Nanobody variants against SepF

An isoleucine on a helix of the cell division protein SepF lay beneath the CDR1 and CDR2 loops of the starting nanobody, while CDR3 reached across the neighbouring strands to the target's basic tail. Every structure and effect on binding described here was computed rather than measured, and is at best a reasonable guess.

SepF target: MNAKMVFKGLSKALGLSRDMDVNEFMSAAEAEDVDAMHDAADFYVKPISLQTEADVKIVEEELANKNIVLLNITPIARNPQKLKDAINALRQNVIKINGDIARISDNTILLTPSKVKIVKKKR

Starting nanobody: QLQLVESGGGLVQAGGSMRLSCAASGFSYDETIGWHRQAPGKQRELVAKIFLASTYYDDSVKGRFTISRDNTKNTVYLQMNSLKVEDTAVYYCAAEEWTGLSDDEYWGQGTQVTVSS

Predicted complex (target, then binder):
Amino acid sequence: MNAKMVFKGLSKALGLSRDMDVNEFMSAAEAEDVDAMHDAADFYVKPISLQTEADVKIVEEELANKNIVLLNITPIARNPQKLKDAINALRQNVIKINGDIARISDNTILLTPSKVKIVKKKR
Amino acid sequence: QLQLVESGGGLVQAGGSMRLSCAASGFSYDETIGWHRQAPGKQRELVAKIFLASTYYDDSVKGRFTISRDNTKNTVYLQMNSLKVEDTAVYYCAAEEWTGLSDDEYWGQGTQVTVSS
């Protein structure tokens, strides 16, 4: 019986809604169980094009999976209001997860998950 | 023209409360505003930040500190309750303005908070 199955059963039996401190342990165990997901690399950088506002959810899912996103905003930039709304939604998400966001070129935004910070110019 | 000015610091007894203010002159609603603190001999650390309706708090202050924003006064507040001696630090307001090719950070001069036991 592997530790992942026993651990999940124990967490549920104790009435934990999510793996509290056990979540940190379970995240480490899940990382070992999903070593195949990280076998080729420790971290992934995902290029994504922001074509519609719906693509915001795709970016947010990648950040939740601890991936770094290079976001091409050229397709949506033709509509400045849609671009602003999408960027504001992403900025709010990044705050919640303690990630980071920066515009690194005219058409590219870098987004990072927790524990990855983007070095910024001090003014 | 862009300027951050902190106020409201001072001396307070442990268990007490204090509210810091950050007046954000020249900034718009497009910035993320945060409070950082630096205790003697320690690195500066993020305490809390706010963008629109979203907030983040360091684990050491959750449930005790509240960040809020009054857009009519262009001011961000940090309400600090149940203060501990460990909260003693210089508190800095910082802003990340979304204006160009790269996000820029702006920093205030800081306000001292001293929590006495």

Numbering is sequential along each chain, with no antibody scheme applied. All mutations were in the binder, each made on the current lead, which at first was the starting nanobody.

With F51A and Y56E in place, the binder was predicted to fall far short of the current lead. In CDR2, F51 had rested on the target helix at N88, R91, Q92 and I95, and binder Y56 had covered target I95 and N98. The variant could not be placed reliably. Removing both rings probably stripped much of the cover from I95, although neither mutation could be blamed separately.

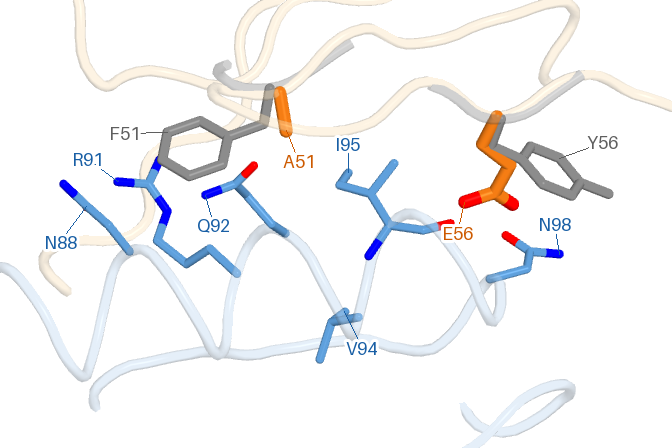
F51A and Y56E overlaid on the earlier pose near target N88, R91, Q92, I95 and N98, with old side chains gray, new ones orange and target residues blue. Throughout, dashed lines are the polar contacts of just the one model drawn; the text counts only contacts that most of the models share.

The D30I and Y106E variant was expected to bind much less avidly than the current lead. Binder D30, in CDR1, had made a backbone hydrogen bond to target R91, and binder Y106, in CDR3, had leaned on target R123. No trustworthy pose emerged, so the effects of losing an acid near one arginine and a ring against the other could not be separated.

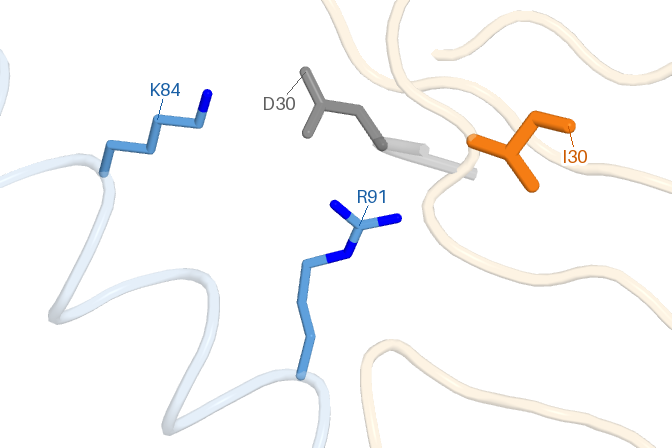
D30I overlaid on the earlier pose, beside target K84 and R91.

The W98N and Y106N variant, set against the current lead, was modelled as a weaker binder. W98 in CDR3 had spanned target I87 and R91 on the helix and I101, A102, R103 and I109 on the strands. A small, polar asparagine would plausibly fill that largely nonpolar patch poorly. However, binder Y106 also gave up its ring beside target R123, and the new pose was uncertain.

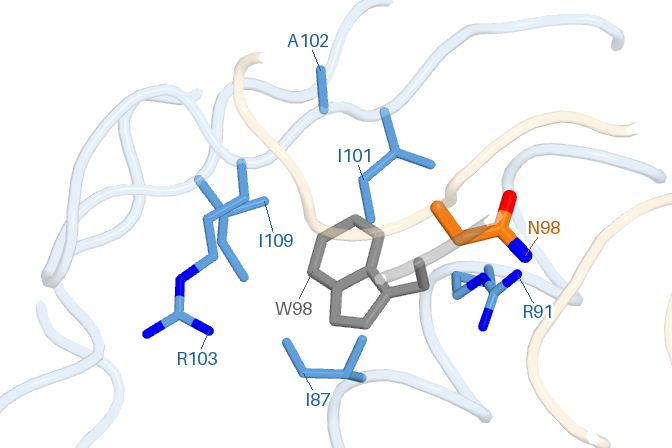
W98N overlaid on the earlier pose, among target I87, R91, I101, A102, R103 and I109.

For F51I versus the current lead, the prediction was far worse binding. The phenylalanine had lain across target N88, R91, Q92 and I95, and with isoleucine the binder found no dependable placement. Hydrophobicity alone was apparently insufficient, perhaps because a short, branched side chain cannot cover the helix as a flat ring does.

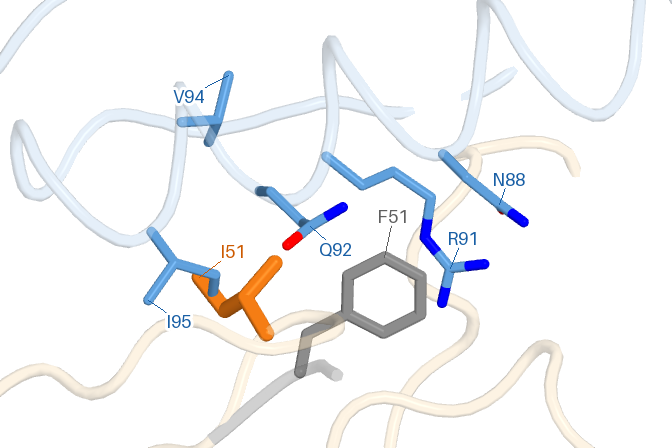
F51I overlaid on the earlier pose, against target N88, R91, Q92 and I95.

With F51D in place, the binder was computed to underperform the current lead by a wide margin. Aspartate might in principle have paired with target R91, but no credible pose supported that. As with alanine and isoleucine, the likeliest cost was the loss of the ring's broad contact with the helix.

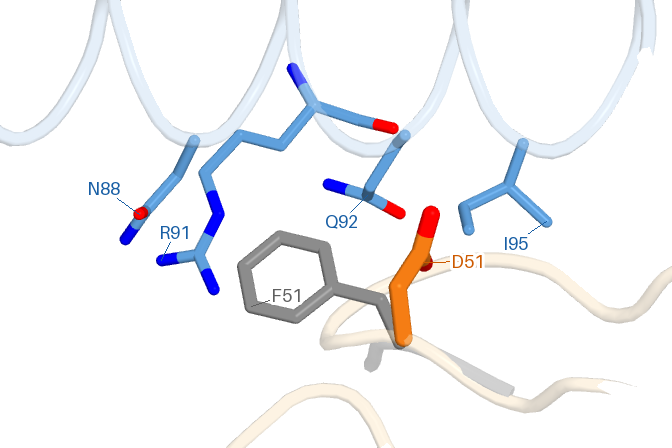
F51D overlaid on the earlier pose, near target N88, R91, Q92 and I95.

The S54T variant was predicted to bind more avidly than the current lead, and replaced it. Both serine and threonine at this CDR2 position touched target Q92, I95 and K96, but the hydrogen bond moved from the backbone of Q92 to its side chain. Elsewhere, binder L101 gained contact with target R103. Threonine keeps the hydroxyl and adds a methyl group, which may have seated it more snugly on the helix.

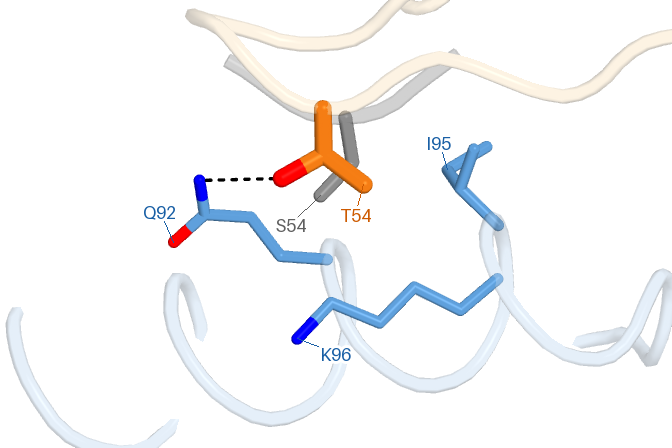
S54T beside target Q92, I95 and K96.

The E96D and L101P variant, set against the current lead, was a stronger binder in the model, and both CDR3 mutations were carried forward. The shorter acid at binder position 96 kept the salt bridge to target K120 and stayed near the like charge of target D100. Binder L101 had touched target R103 and S105, whereas proline sat against S105 and formed a backbone-to-backbone hydrogen bond with it. Proline may have steadied the loop, but neither mutation was tested alone.

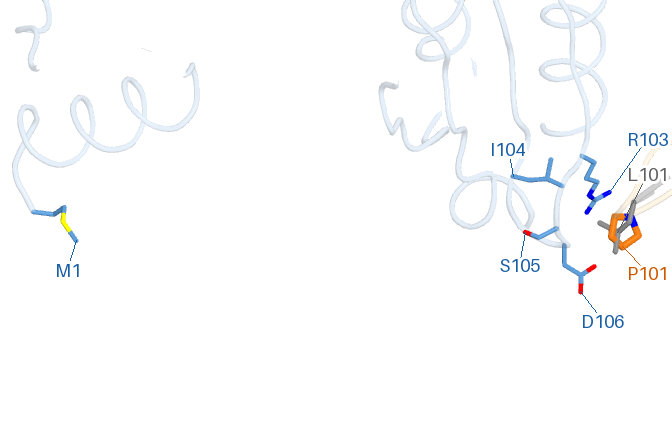
L101P near target R103, I104, S105 and D106.

T32E, compared with the current lead, gave a far worse prediction. This CDR1 threonine had only grazed target R91 and I95. Glutamate pressed against I95, while binder K49 lost its contact with that residue and binder D30 lost its backbone hydrogen bond to R91. A longer, charged side chain on a nonpolar spot seemed to unsettle its neighbours, and the separation of binder R44 from the like-charged target K122 did not compensate.

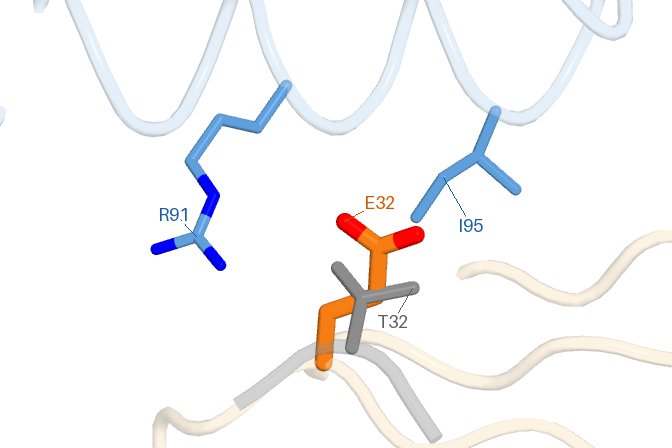
T32E beside target R91 and I95.

With K49W and T54Y in place, the binder was predicted to perform far below the current lead. Binder K49 had lain against target I95 and N98, hydrogen bonding to N98 and the backbone of G99. Binder T54 had bonded to target Q92. Two bulky aromatics may have crowded CDR2 and broken these polar links, though the variant's position was too uncertain to confirm it.

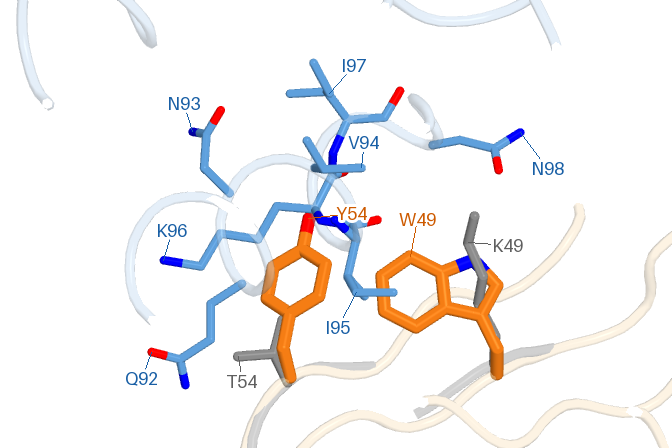
K49W and T54Y overlaid on the earlier pose, near target Q92, I95, K96 and N98.

The D103T variant was expected to bind much more avidly than the current lead, and became the new one. The CDR3 aspartate had touched target A102 and K120. Threonine stayed on A102 and gained hydrogen bonds to the backbone of target R103, from both its own backbone and its side chain. Threonine favors an extended conformation, so it probably helped the loop pair with the edge of the target strand.

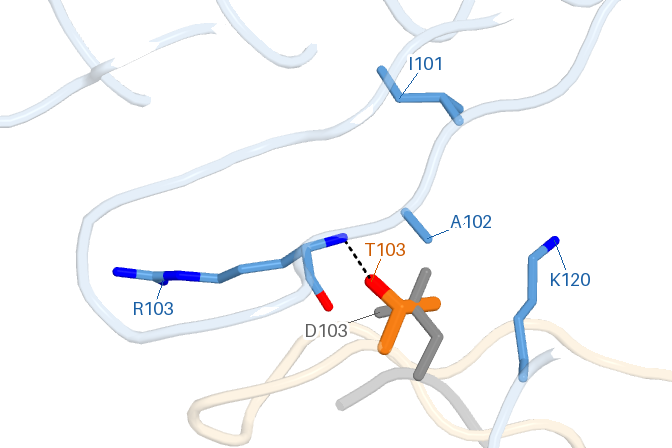
D103T with target I101, A102, R103 and K120.

The D104H variant, set against the current lead, was modelled as a much weaker binder. Binder D104 had rested on R123 in the target's tail and formed a salt bridge with it. Histidine touched target K121 and R123 without that bridge. Its ring may have suited the basic tail poorly, but these contacts alone did not establish why the drop was so large.

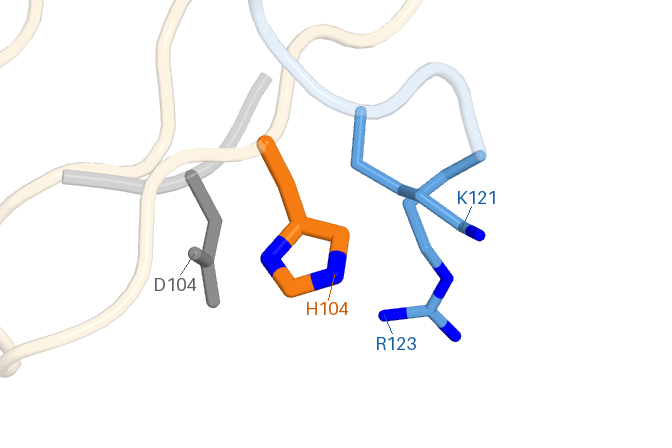
D104H beside target K121 and R123.

For D30E with P101A, predicted binding was about the same as for the current lead, which was retained. By now binder D30 had a salt bridge to target R91 as well as its backbone hydrogen bond. Glutamate kept the hydrogen bond and paired with target K84 instead. Binder P101 only brushed target R103 through D106 in this lead, while alanine made a backbone hydrogen bond with S105. Both exchanges looked tolerable, although opposing effects could have cancelled.

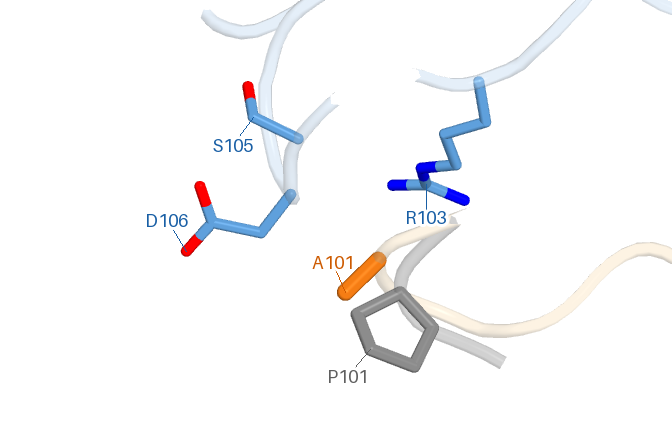
P101A near target R103, S105 and D106.

With S102V in place, the binder was computed to match the current lead, and the mutation was not kept. The CDR3 serine had made only glancing contact with target R103 and I104, and valine did little more, also skimming S105. The added nonpolar surface apparently had little to bury itself against.

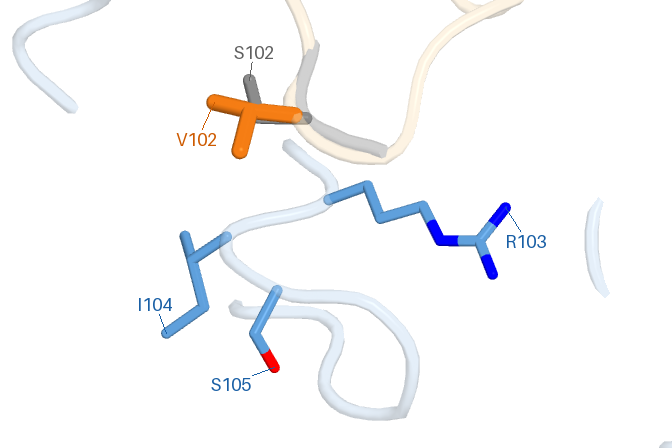
S102V near target R103, I104 and S105.

The Y56R variant was predicted to bind less avidly than the current lead. Tyrosine had covered target I95 and N98 and hydrogen bonded to N98. Arginine still touched both but bonded to the backbone of target K96, and binder S102 gained contact with target I104. A flexible cation was probably a poorer cover for I95 than the ring, particularly beside a target lysine.

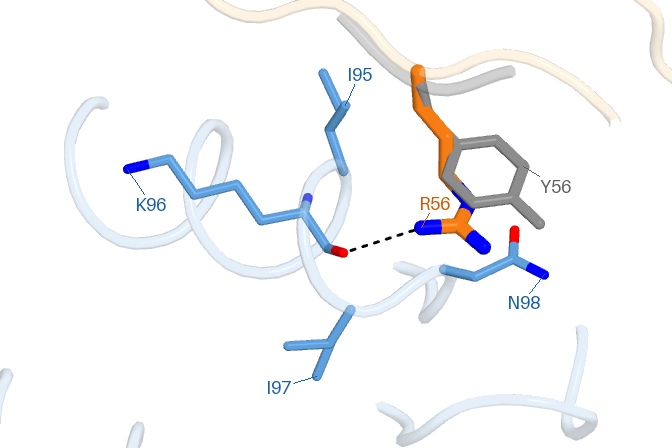
Y56R with target I95, K96, I97 and N98.

The L52E variant, set against the current lead, was an equivalent binder in the model and was not adopted. The CDR2 leucine had leaned on target Q92. Glutamate hydrogen bonded to that glutamine, but binder T54 lost its own bond to it, suggesting that one polar contact had simply been traded for another.

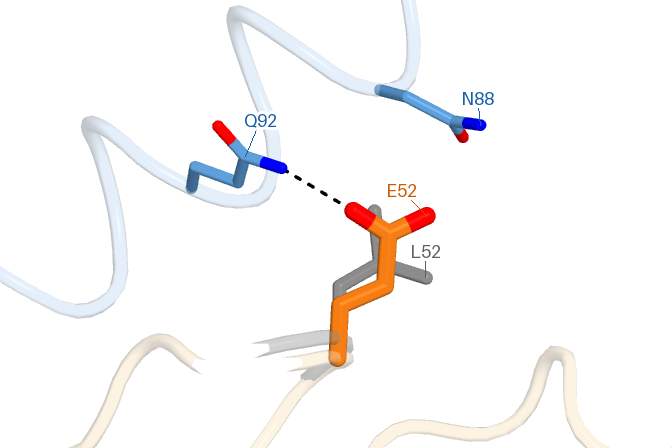
L52E beside target N88 and Q92.

D30I on its own, versus the current lead, was predicted to be far worse. The salt bridge and backbone hydrogen bond to target R91 disappeared, and the binder took a different pose, with the I30 backbone bonded to target R103. Since the glutamate-containing variant had held up, an acid here probably helped orient CDR1 on the target's basic residues. This could also have contributed to the earlier result with Y106E.

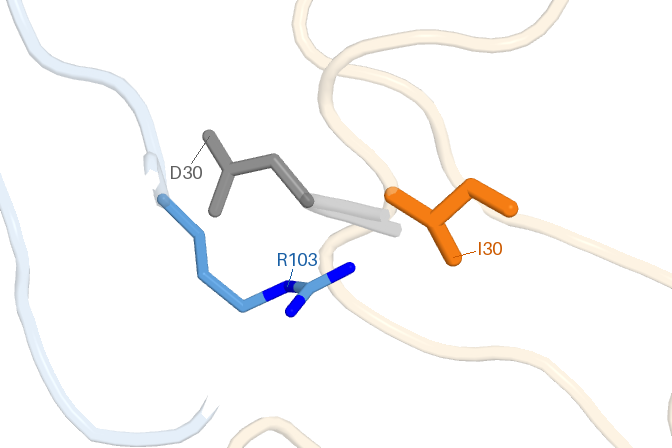
D30I near target R103, with the old binder overlaid on the new pose.

With D104L in place, the binder was expected to perform about as well as the current lead, which stayed unchanged. Like histidine, leucine touched target K121 and R123 and gave up the salt bridge. Loss of that bridge therefore could not by itself explain the histidine result. Leucine may have fitted better along the aliphatic stems of those basic side chains, but the contacts did not distinguish the two variants.

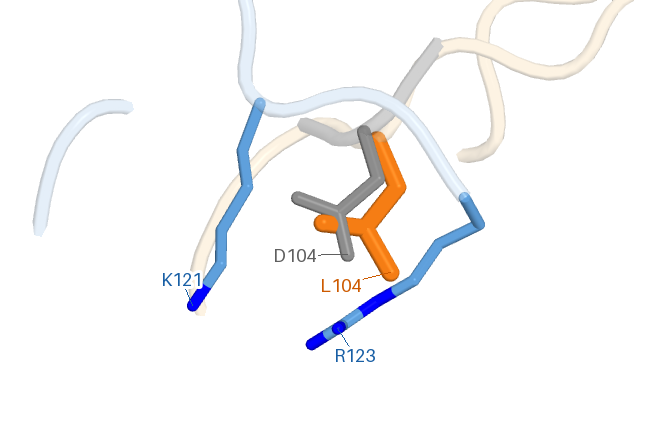
D104L beside target K121 and R123.

The T32R and F51L variant was predicted to bind far less avidly than the current lead. Binder T32 hydrogen bonded to target R91 in this lead, whereas arginine lost that bond and lay on target I95, as glutamate had. Leucine at binder position 51 retained target R91, Q92 and I95 but no longer reached N88. Either mutation could have been costly, given the earlier results for a long, charged residue at 32 and for ring removal at 51.

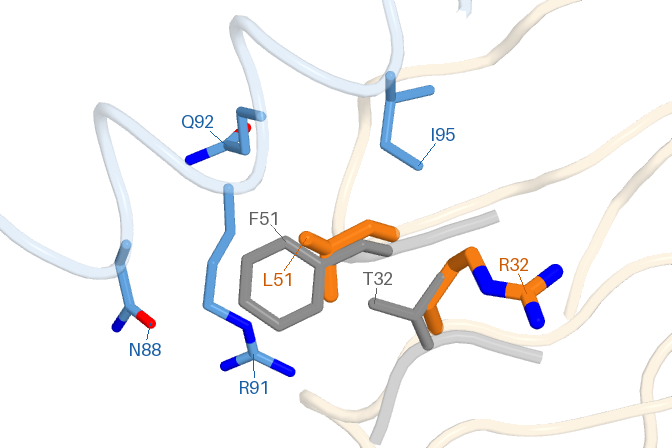
T32R and F51L with target N88, R91, Q92 and I95.

The best design overall carried S54T, E96D, L101P and D103T. It was predicted to bind far better than the starting nanobody, and its interface was modelled with confidence.

Final nanobody: QLQLVESGGGLVQAGGSMRLSCAASGFSYDETIGWHRQAPGKQRELVAKIFLATTYYDDSVKGRFTISRDNTKNTVYLQMNSLKVEDTAVYYCAADEWTGPSTDEYWGQGTQVTVSS

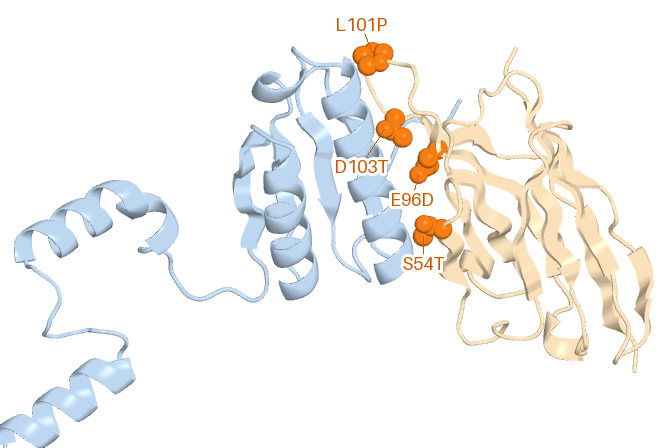
The whole final complex, with SepF pale blue, the nanobody pale orange and the side chains that differ from the start as orange spheres.

Taken together, the predictions favored a binder that covered the SepF helix while pairing with the adjacent strand. On the helix, they favored phenylalanine at binder position 51, threonine at 54 and tyrosine at 56 around target Q92, I95 and N98, with an acid at binder position 30 and a small threonine at 32 facing target R91. On the strand, the clearest gain came from binder T103 bonding to the backbone of target R103. Binder W98 filled the patch between helix and strands, K49 reached target I95 and G99, and Y106 lay on target R123, though these were only ever mutated in pairs. Likewise, binder D96, which bridged to target K120, and P101 were favored only as a pair.

The predictions left some freedom at binder positions 52 and 102, and accepted aspartate or leucine at 104, but not histidine. They disfavored removing the ring at 51, putting arginine at 56, placing a long, charged side chain at 32, replacing the acid at 30 with isoleucine, and adding bulky aromatics at 49 and 54 together.